Nanobody mutations against a Herbaspirillum DUF2442 protein

The target was the DUF2442 domain-containing protein from Herbaspirillum.

Target sequence: MRWEVVELKQCGKYALQVRFRDGMEGSVRFLPSFFRGVFAELQDPAQFSRVRLVDGVVTWPGELDLAPDAMHDEIKRNGQWLLA

Starting nanobody, numbered sequentially along the chain: EVQLVESGGGLVQPGGSLRLSCAASGRILSRYSMAWFRQAPGQEREFVAGIIYVARITLYADSVRGRFTNSRDNSKNTLYLQMNSLRAEDTAVYYCAASRRQNFDYGLSPSLFDYWGQGTLVTVSS

Folding the sequences together gives this model.
């Protein structure tokens, strides 16, 4: 995997801190408006908190994940990934 | 401005295969969600397959799951739809669409897509 996440921590109600294998770190923050479609159930804090790493990918139960390439690009470009 | 051009449609026999391409032009599309829709005569446009920018998941309509494969080549700014095991009910005009939304509301409605191609006709007939 080109952009493997090696550390993951929930650092707020709808915020994550990640570190990639290449050493880059950053945050991923979710605005309430993001929780729609396949992500709708993650608005429930109990479901959001079930986030984990699966083979270097930030993942929730039900095979729902965040694309590592997009995450790396957004954090590199903007200092964080703000999901809305 | 984004422009989308579909190609690869044609006449094919049942059980055959086709590969559709959607070439994007204009500014950067790497941050867009992209999808294929189709419209059969007398029907509304329906979602076929899509790639949501924020996730690795490719979404498929139940009617095509296991037969169609959606993929993207970012280096060529092109979305592909590989269609296998084609059936008569797959006959339709296929459209490529792009959305600035990083995620979608319930269902993948055509109204959520900002840019559309002109369409390419796929006919599955003996």
């Amino acid at each position: 995997m080109r952009w493997e996440v090696v550390e993951l921590k929930q650092c707020g109600k709808y915020a994550l801190q990640v570190r990639f294998r290449d050493g880059m770190e950053g945050s991923v923050r979710f605005l309430p408006s993001f929780f729609r479609g396949v992500f709708a159930e993650l608005q429930d804090p109990a479901q959001f908190s079930r986030v984990r790493l699966v083979d270097g990918v930030v993942t929730w139960p039900g095979e729902l994940d965040l694309a590592p390439d997009a995450m790396h690009d957004e954090i590199k470009r903007n200092g964080q990934w703000l999901l809305a | 401005e984004v422009q989308l051009v579909e190609s690869g449609g044609g006449l094919v026999q049942p059980g055959g295969s086709l590969r559709l391409s959607c070439a994007a032009s204009g500014r950067i599309l790497s941050r867009y969600s992209m999808a294929w829709f189709r419209q059969a005569p007398g029907q509304e446009r329906e979602f076929v397959a899509g790639i949501i920018y924020v996730a690795r998941i490719t979404l498929y309509a139940d009617s095509v799951r296991g037969r169609f494969t959606n993929s993207r080549d970012n280096s060529k700014n092109t979305l592909y739809l590989q269609m296998n095991s084609l059936r008569a009910e797959d006959t339709a005009v296929y459209y490529c669409a792009a959305s600035r939304r990083q995620n979608f509301d319930y269902g993948l409605s055509p109204s959520l897509f900002d840019y559309w191609g002109q369409g390419t006709l796929v006919t599955v007939s003996s």

All structures, and all verdicts on whether binding rose, fell or held, were computed rather than measured.

1. The first variant carried I57M in CDR2, and it was predicted to bind about as well as the start. Ile57 had only brushed the target's Glu63, Leu64 and Asp65, whereas the longer methionine reached target Val38. That hydrophobic contact brought no clear benefit, so the starting nanobody remained the working design.

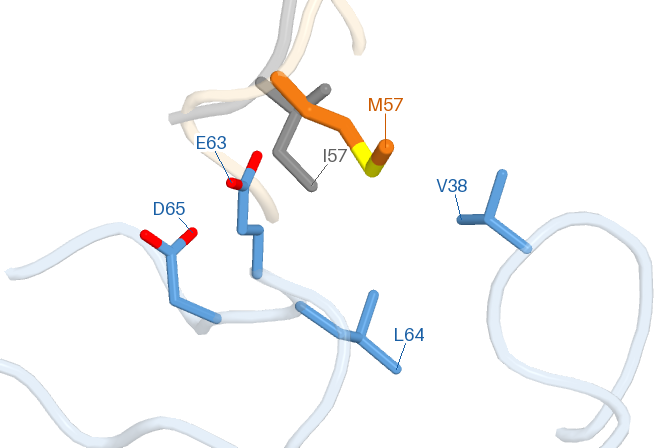
I57M is shown with the old side chain gray, the new one orange, and target Val38, Glu63, Leu64 and Asp65 blue. These views use one predicted model apiece and draw its polar contacts as dashes; some don't hold up in repeat predictions, and the text doesn't count them.

2. Next came Y53W and A55N in CDR2 with D105W in CDR3, a large predicted loss. Tyr53 had rested on target Ala70 and hydrogen-bonded to target Glu74, while the binder's Asp105 formed a salt bridge with target Arg36. Tryptophan offers neither the hydroxyl nor the charge, which may have mattered, but the variant could not be placed reliably on the target.

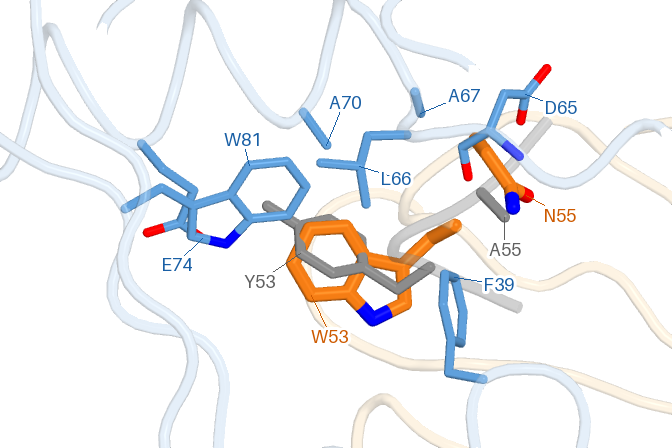
Y53W and A55N are overlaid on the earlier pose, with target Asp65, Ala70 and Glu74.

3. With V54I, A55I and N103Q, the nanobody was predicted to bind far more weakly, and no dependable complex emerged. Val54 had nestled among the target's Phe34, Phe39, Trp81 and Leu83. The binder's Asn103 had hydrogen-bonded to the target backbone at Phe34 and Arg36. Every mutation added bulk, so crowding was plausible, though none could be blamed individually.

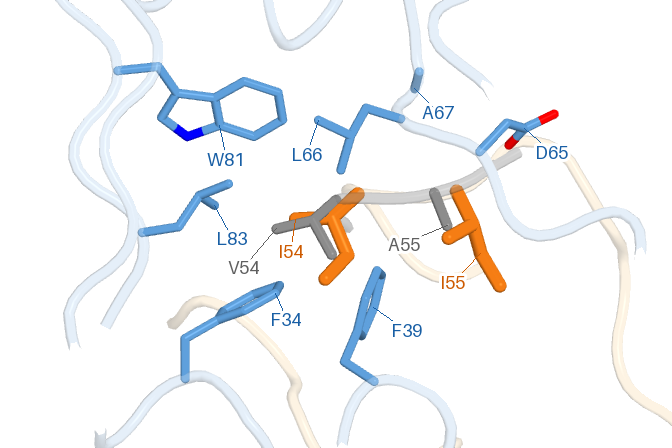
V54I and A55I are shown with target Phe34, Phe39, Trp81 and Leu83.

4. A55S, alone in CDR2, came out ahead in the prediction. Alanine had made only glancing contact. Serine settled against target Phe39 and hydrogen-bonded to both the backbone and side chain of target Asp65. A hydroxyl probably suited this spot by engaging the polar loop while adding little volume. This became the working design.

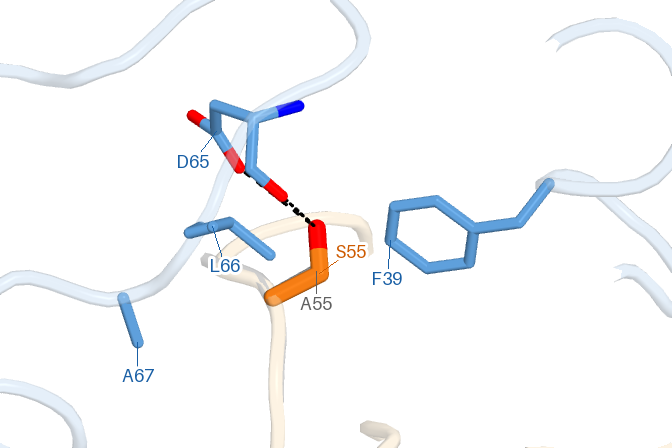
A55S is shown with target Phe39, Asp65, Leu66 and Ala67.

5. Combining I52L, Y53K and F104T gave a much poorer predicted binder, with no trustworthy pose. The binder's Ile52 and Phe104 had scarcely met the target, but its Tyr53 had lain against target Ala70, Glu74 and Trp81. Lysine could in principle pair with that glutamate, yet losing the broad aromatic ring may have cost more.

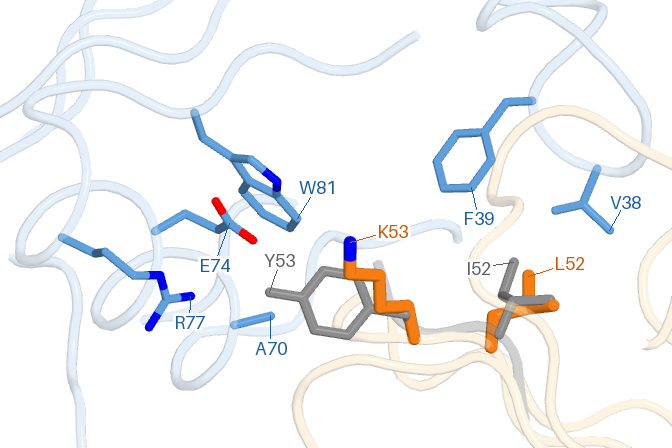
Y53K and I52L are overlaid on the earlier pose, with target Val38, Ala70, Glu74 and Trp81.

6. The single CDR2 mutation R56I was predicted to bind far worse. Arg56 had stretched across the target's Val57, Asp65, Ala67 and Pro68, forming a salt bridge with the aspartate. Isoleucine is shorter and uncharged, and in this version of the loop it apparently could not substitute. Its own contacts remained uncertain.

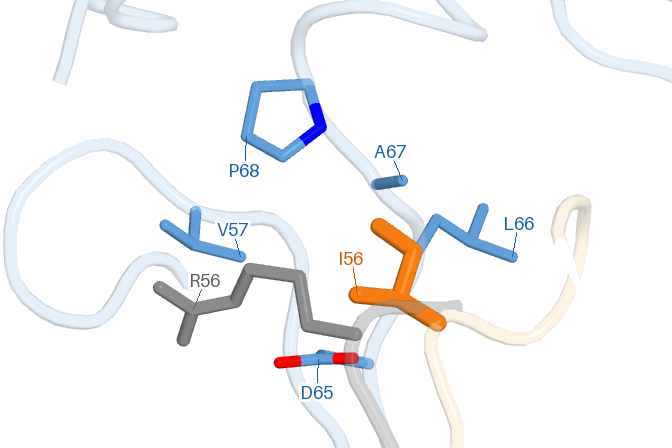
R56I is overlaid on the earlier pose, with target Val57, Asp65, Ala67 and Pro68.

7. R31N, S55D and Y106E, one in each CDR, came out far behind in the prediction and left the binding mode unresolved. R31N removed a positive charge near target Arg77, but S55D put an acid where serine had bonded to target Asp65. Y106E removed a ring that had covered target Gly37 and Val38. Repulsion and lost packing were both possible causes.

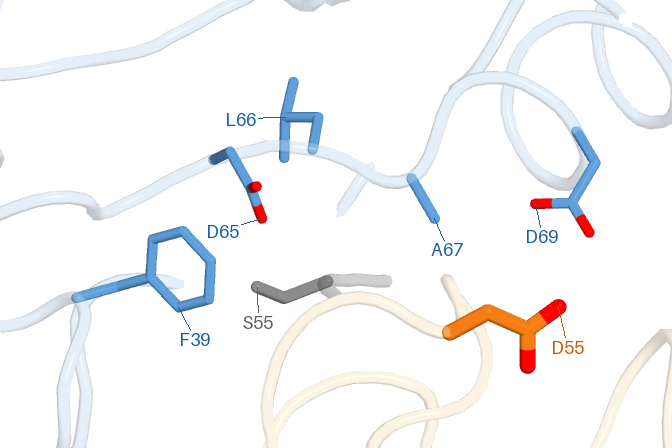
S55D is overlaid on the earlier pose, with target Phe39, Asp65 and Asp69.

8. Another variant joined R27I and V54T to S55D, for a large predicted loss with no reliable pose. Arg27, in CDR1, had lacked any lasting target contact. More likely suspects were the binder's Thr54, bringing a hydroxyl to a hydrophobic patch, and its Asp55, again bringing negative charge toward target Asp65.

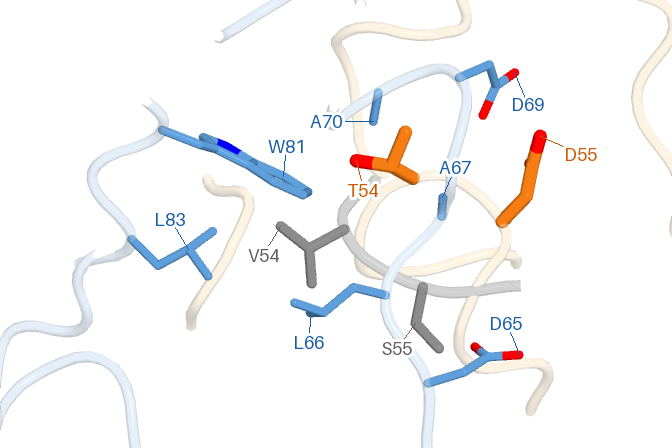
V54T and S55D are overlaid on the earlier pose, with target Asp65, Trp81 and Leu83.

9. The set R31A, V54K and R56K was predicted to bind much more weakly, and its placement was unclear. A lysine replacing Val54 would have to bury a charge among the target's aromatic rings. The binder's Lys56 kept a positive charge for target Asp65 but lacked arginine's flat guanidinium group. Their effects could not be separated from that of R31A.

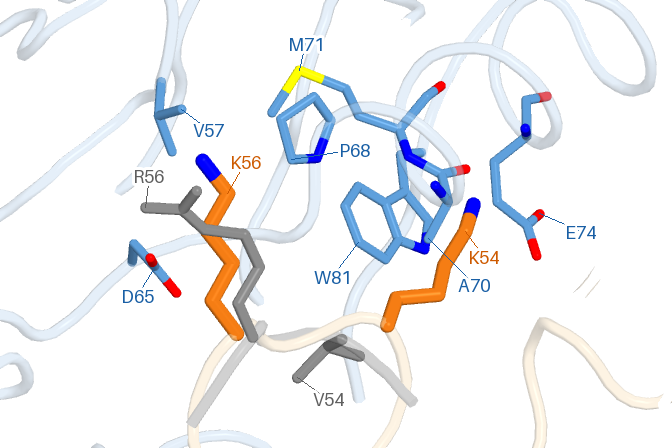
V54K and R56K are overlaid on the earlier pose, with target Val57, Asp65, Glu74 and Trp81.

10. In CDR3, Q102N and N103D left predicted binding essentially unchanged. Gln102's hydrogen bond to the backbone of target Ala84 disappeared, and the binder's Asp103 merely grazed target Arg36, giving up asparagine's bonds and packing. Elsewhere, binder Ser30 gained contact with target Asp69, while binder Tyr53 lost its bond to target Glu74. The contacts did not explain why these losses were tolerated. The working design still carried only A55S.

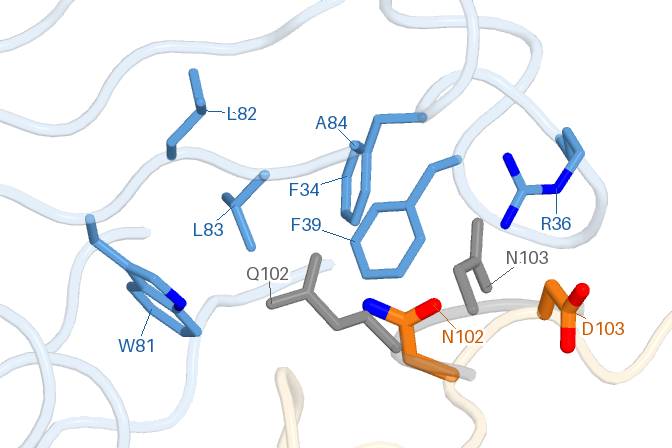
N103D and Q102N are shown with target Phe34, Arg36, Phe39 and Ala84.

11. I52L in CDR2, with F104L and Y106K in CDR3, produced a predicted gain. Both leucines stayed as peripheral as their predecessors, and Lys106 only skimmed target Gly37, losing tyrosine's packing and hydrogen bond. The binder's Val54 also lost contact with target Leu83. However, binder Gln102 now hydrogen-bonded to target Trp81 and the backbone of target Leu82, suggesting an indirect benefit through loop positioning. All three mutations entered the working design, their individual contributions unknown.

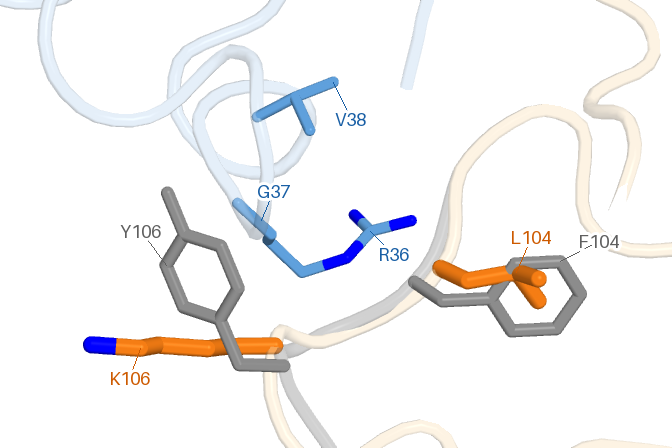
Y106K and F104L are shown with target Arg36, Gly37 and Val38.

12. On that background, S55N with R56H was predicted to bind far worse, yielding no convincing complex. The binder's Ser55 and Arg56 had both gripped target Asp65. Asparagine may have been too large for serine's place, and histidine, shorter than arginine and mostly neutral, was unlikely to keep the salt bridge.

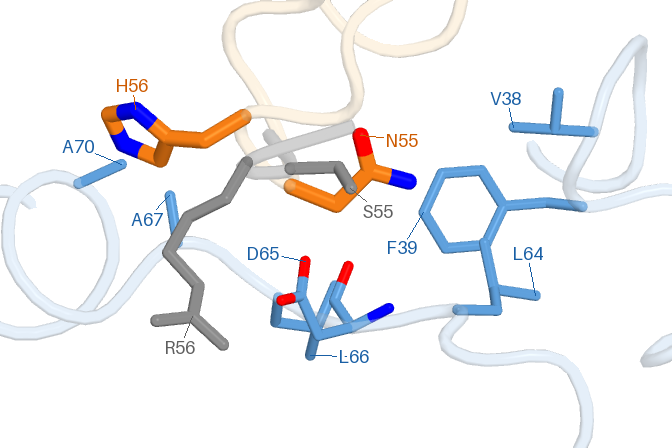
R56H and S55N are overlaid on the earlier pose, with target Phe39, Asp65 and Ala67.

13. R100Q, Q102N and K106Y, all in CDR3, made a poorer predicted binder. Position 100 had no persistent target contact before or after, and the restored Tyr106 did not recover its old ones. The shorter Asn102 lost the bonds to target Trp81 and Leu82, while binder Asn103 lost those to target Arg36. A loosened CDR3 may have explained the decline.

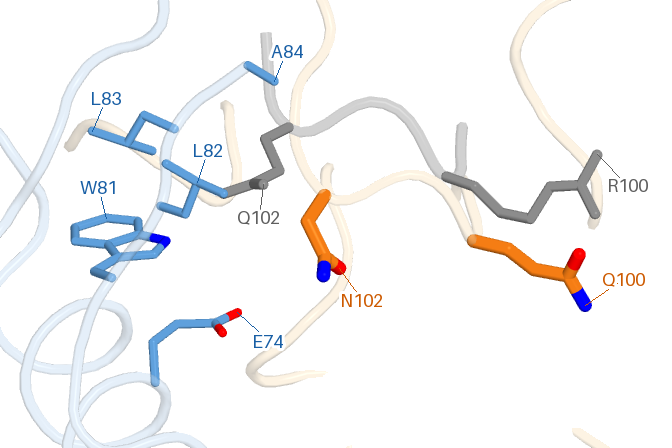
Q102N and R100Q are shown with target Glu74, Trp81 and Leu82.

14. R56I was then tried alone on the newer working design, and it came out far behind in the prediction. The nanobody shifted on the target, and Ile56 held none of arginine's contacts. Binder Ser55 let go of target Phe39 and the backbone of target Asp65, and binder Ile57 left target Leu64. Arginine seemed to have helped hold this stretch of CDR2 in place.

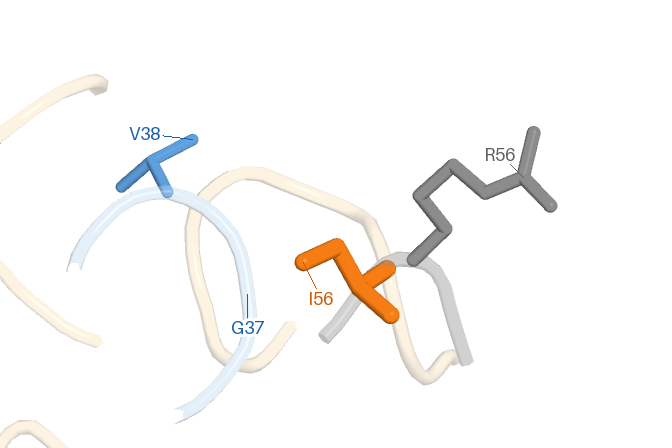
R56I is shown with the old binder laid onto the new pose, alongside target Gly37 and Val38.

15. With R56Y, I57L and L59V in CDR2, the variant was predicted to bind more weakly. Tyr56 kept the backbone bond to target Asp65, rested on target Ala67 and Pro68, and hydrogen-bonded to target Asp69, but lost the salt bridge and contact with target Val57. Binder position 57 traded target Leu64 for Val38, while position 59 stayed marginal. Binder Gln102 also lost its hydrogen bonds, so the cost may have been shared between loops.

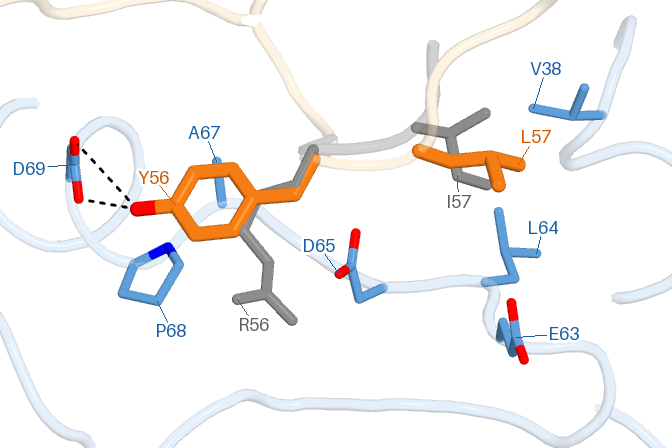
R56Y and I57L are shown with target Val38, Leu64, Asp65 and Asp69.

16. Pairing R56I with T58P gave a variant predicted to bind more tightly. Ile56 lay against target Val57 and Ala67 and kept the backbone bond to target Asp65, while binder Ile57 gained contact with target Glu63 and Asp65. The salt bridge was gone, as were some contacts of binder Ser55. Pro58, like the threonine before it, had no stable target contact, yet it alone distinguished this variant from variant 14. Proline restricts the backbone and may have held CDR2 in a shape that let isoleucine fit. Both mutations were kept.

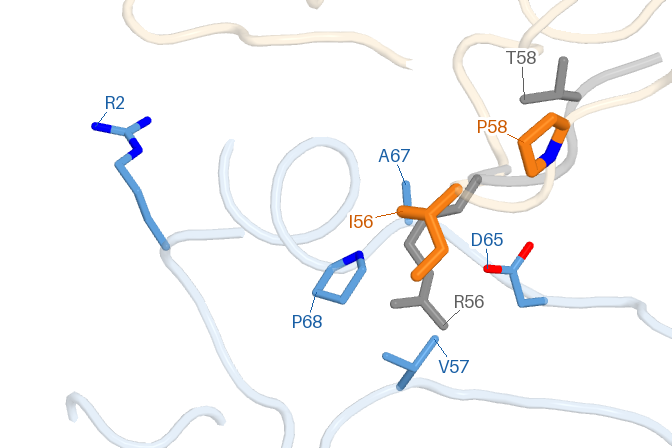
R56I and T58P are shown with target Val57, Asp65, Ala67 and Pro68.

Variant 16 was the best overall, a far better predicted binder than the start, with a confidently modelled interface. It carried I52L, A55S, R56I, T58P, F104L and Y106K.

Final sequence: EVQLVESGGGLVQPGGSLRLSCAASGRILSRYSMAWFRQAPGQEREFVAGILYVSIIPLYADSVRGRFTNSRDNSKNTLYLQMNSLRAEDTAVYYCAASRRQNLDKGLSPSLFDYWGQGTLVTVSS

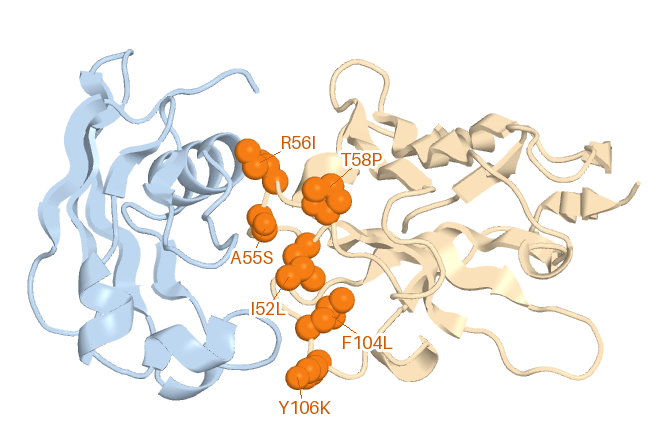
The whole final complex is shown with the target pale blue, the binder pale orange, and side chains that differ from the start as orange spheres.

So what did this target want? The predictions favored an interface led by CDR2. There, aromatic Tyr53 lay on target Ala70 and Trp81 and bonded to target Glu74, while compact, hydrophobic Val54 met target Phe34, Phe39 and Trp81. Binder position 55 did best with a small hydroxyl directed at target Asp65. Position 56 took either arginine, which paired with that aspartate, or isoleucine, but the latter only with proline at 58.

In CDR3, the favored design used Gln102 to hydrogen-bond to target Glu74 and Trp81, Asn103 to engage the target backbone, and Asp105 to pair with target Arg36, although positions 102 and 103 tolerated a joint change. The predictions argued against charge or polarity at binder position 54, acids or larger side chains at 55, and replacing Tyr53. Those warnings all came from combined mutations, so they remained inferences.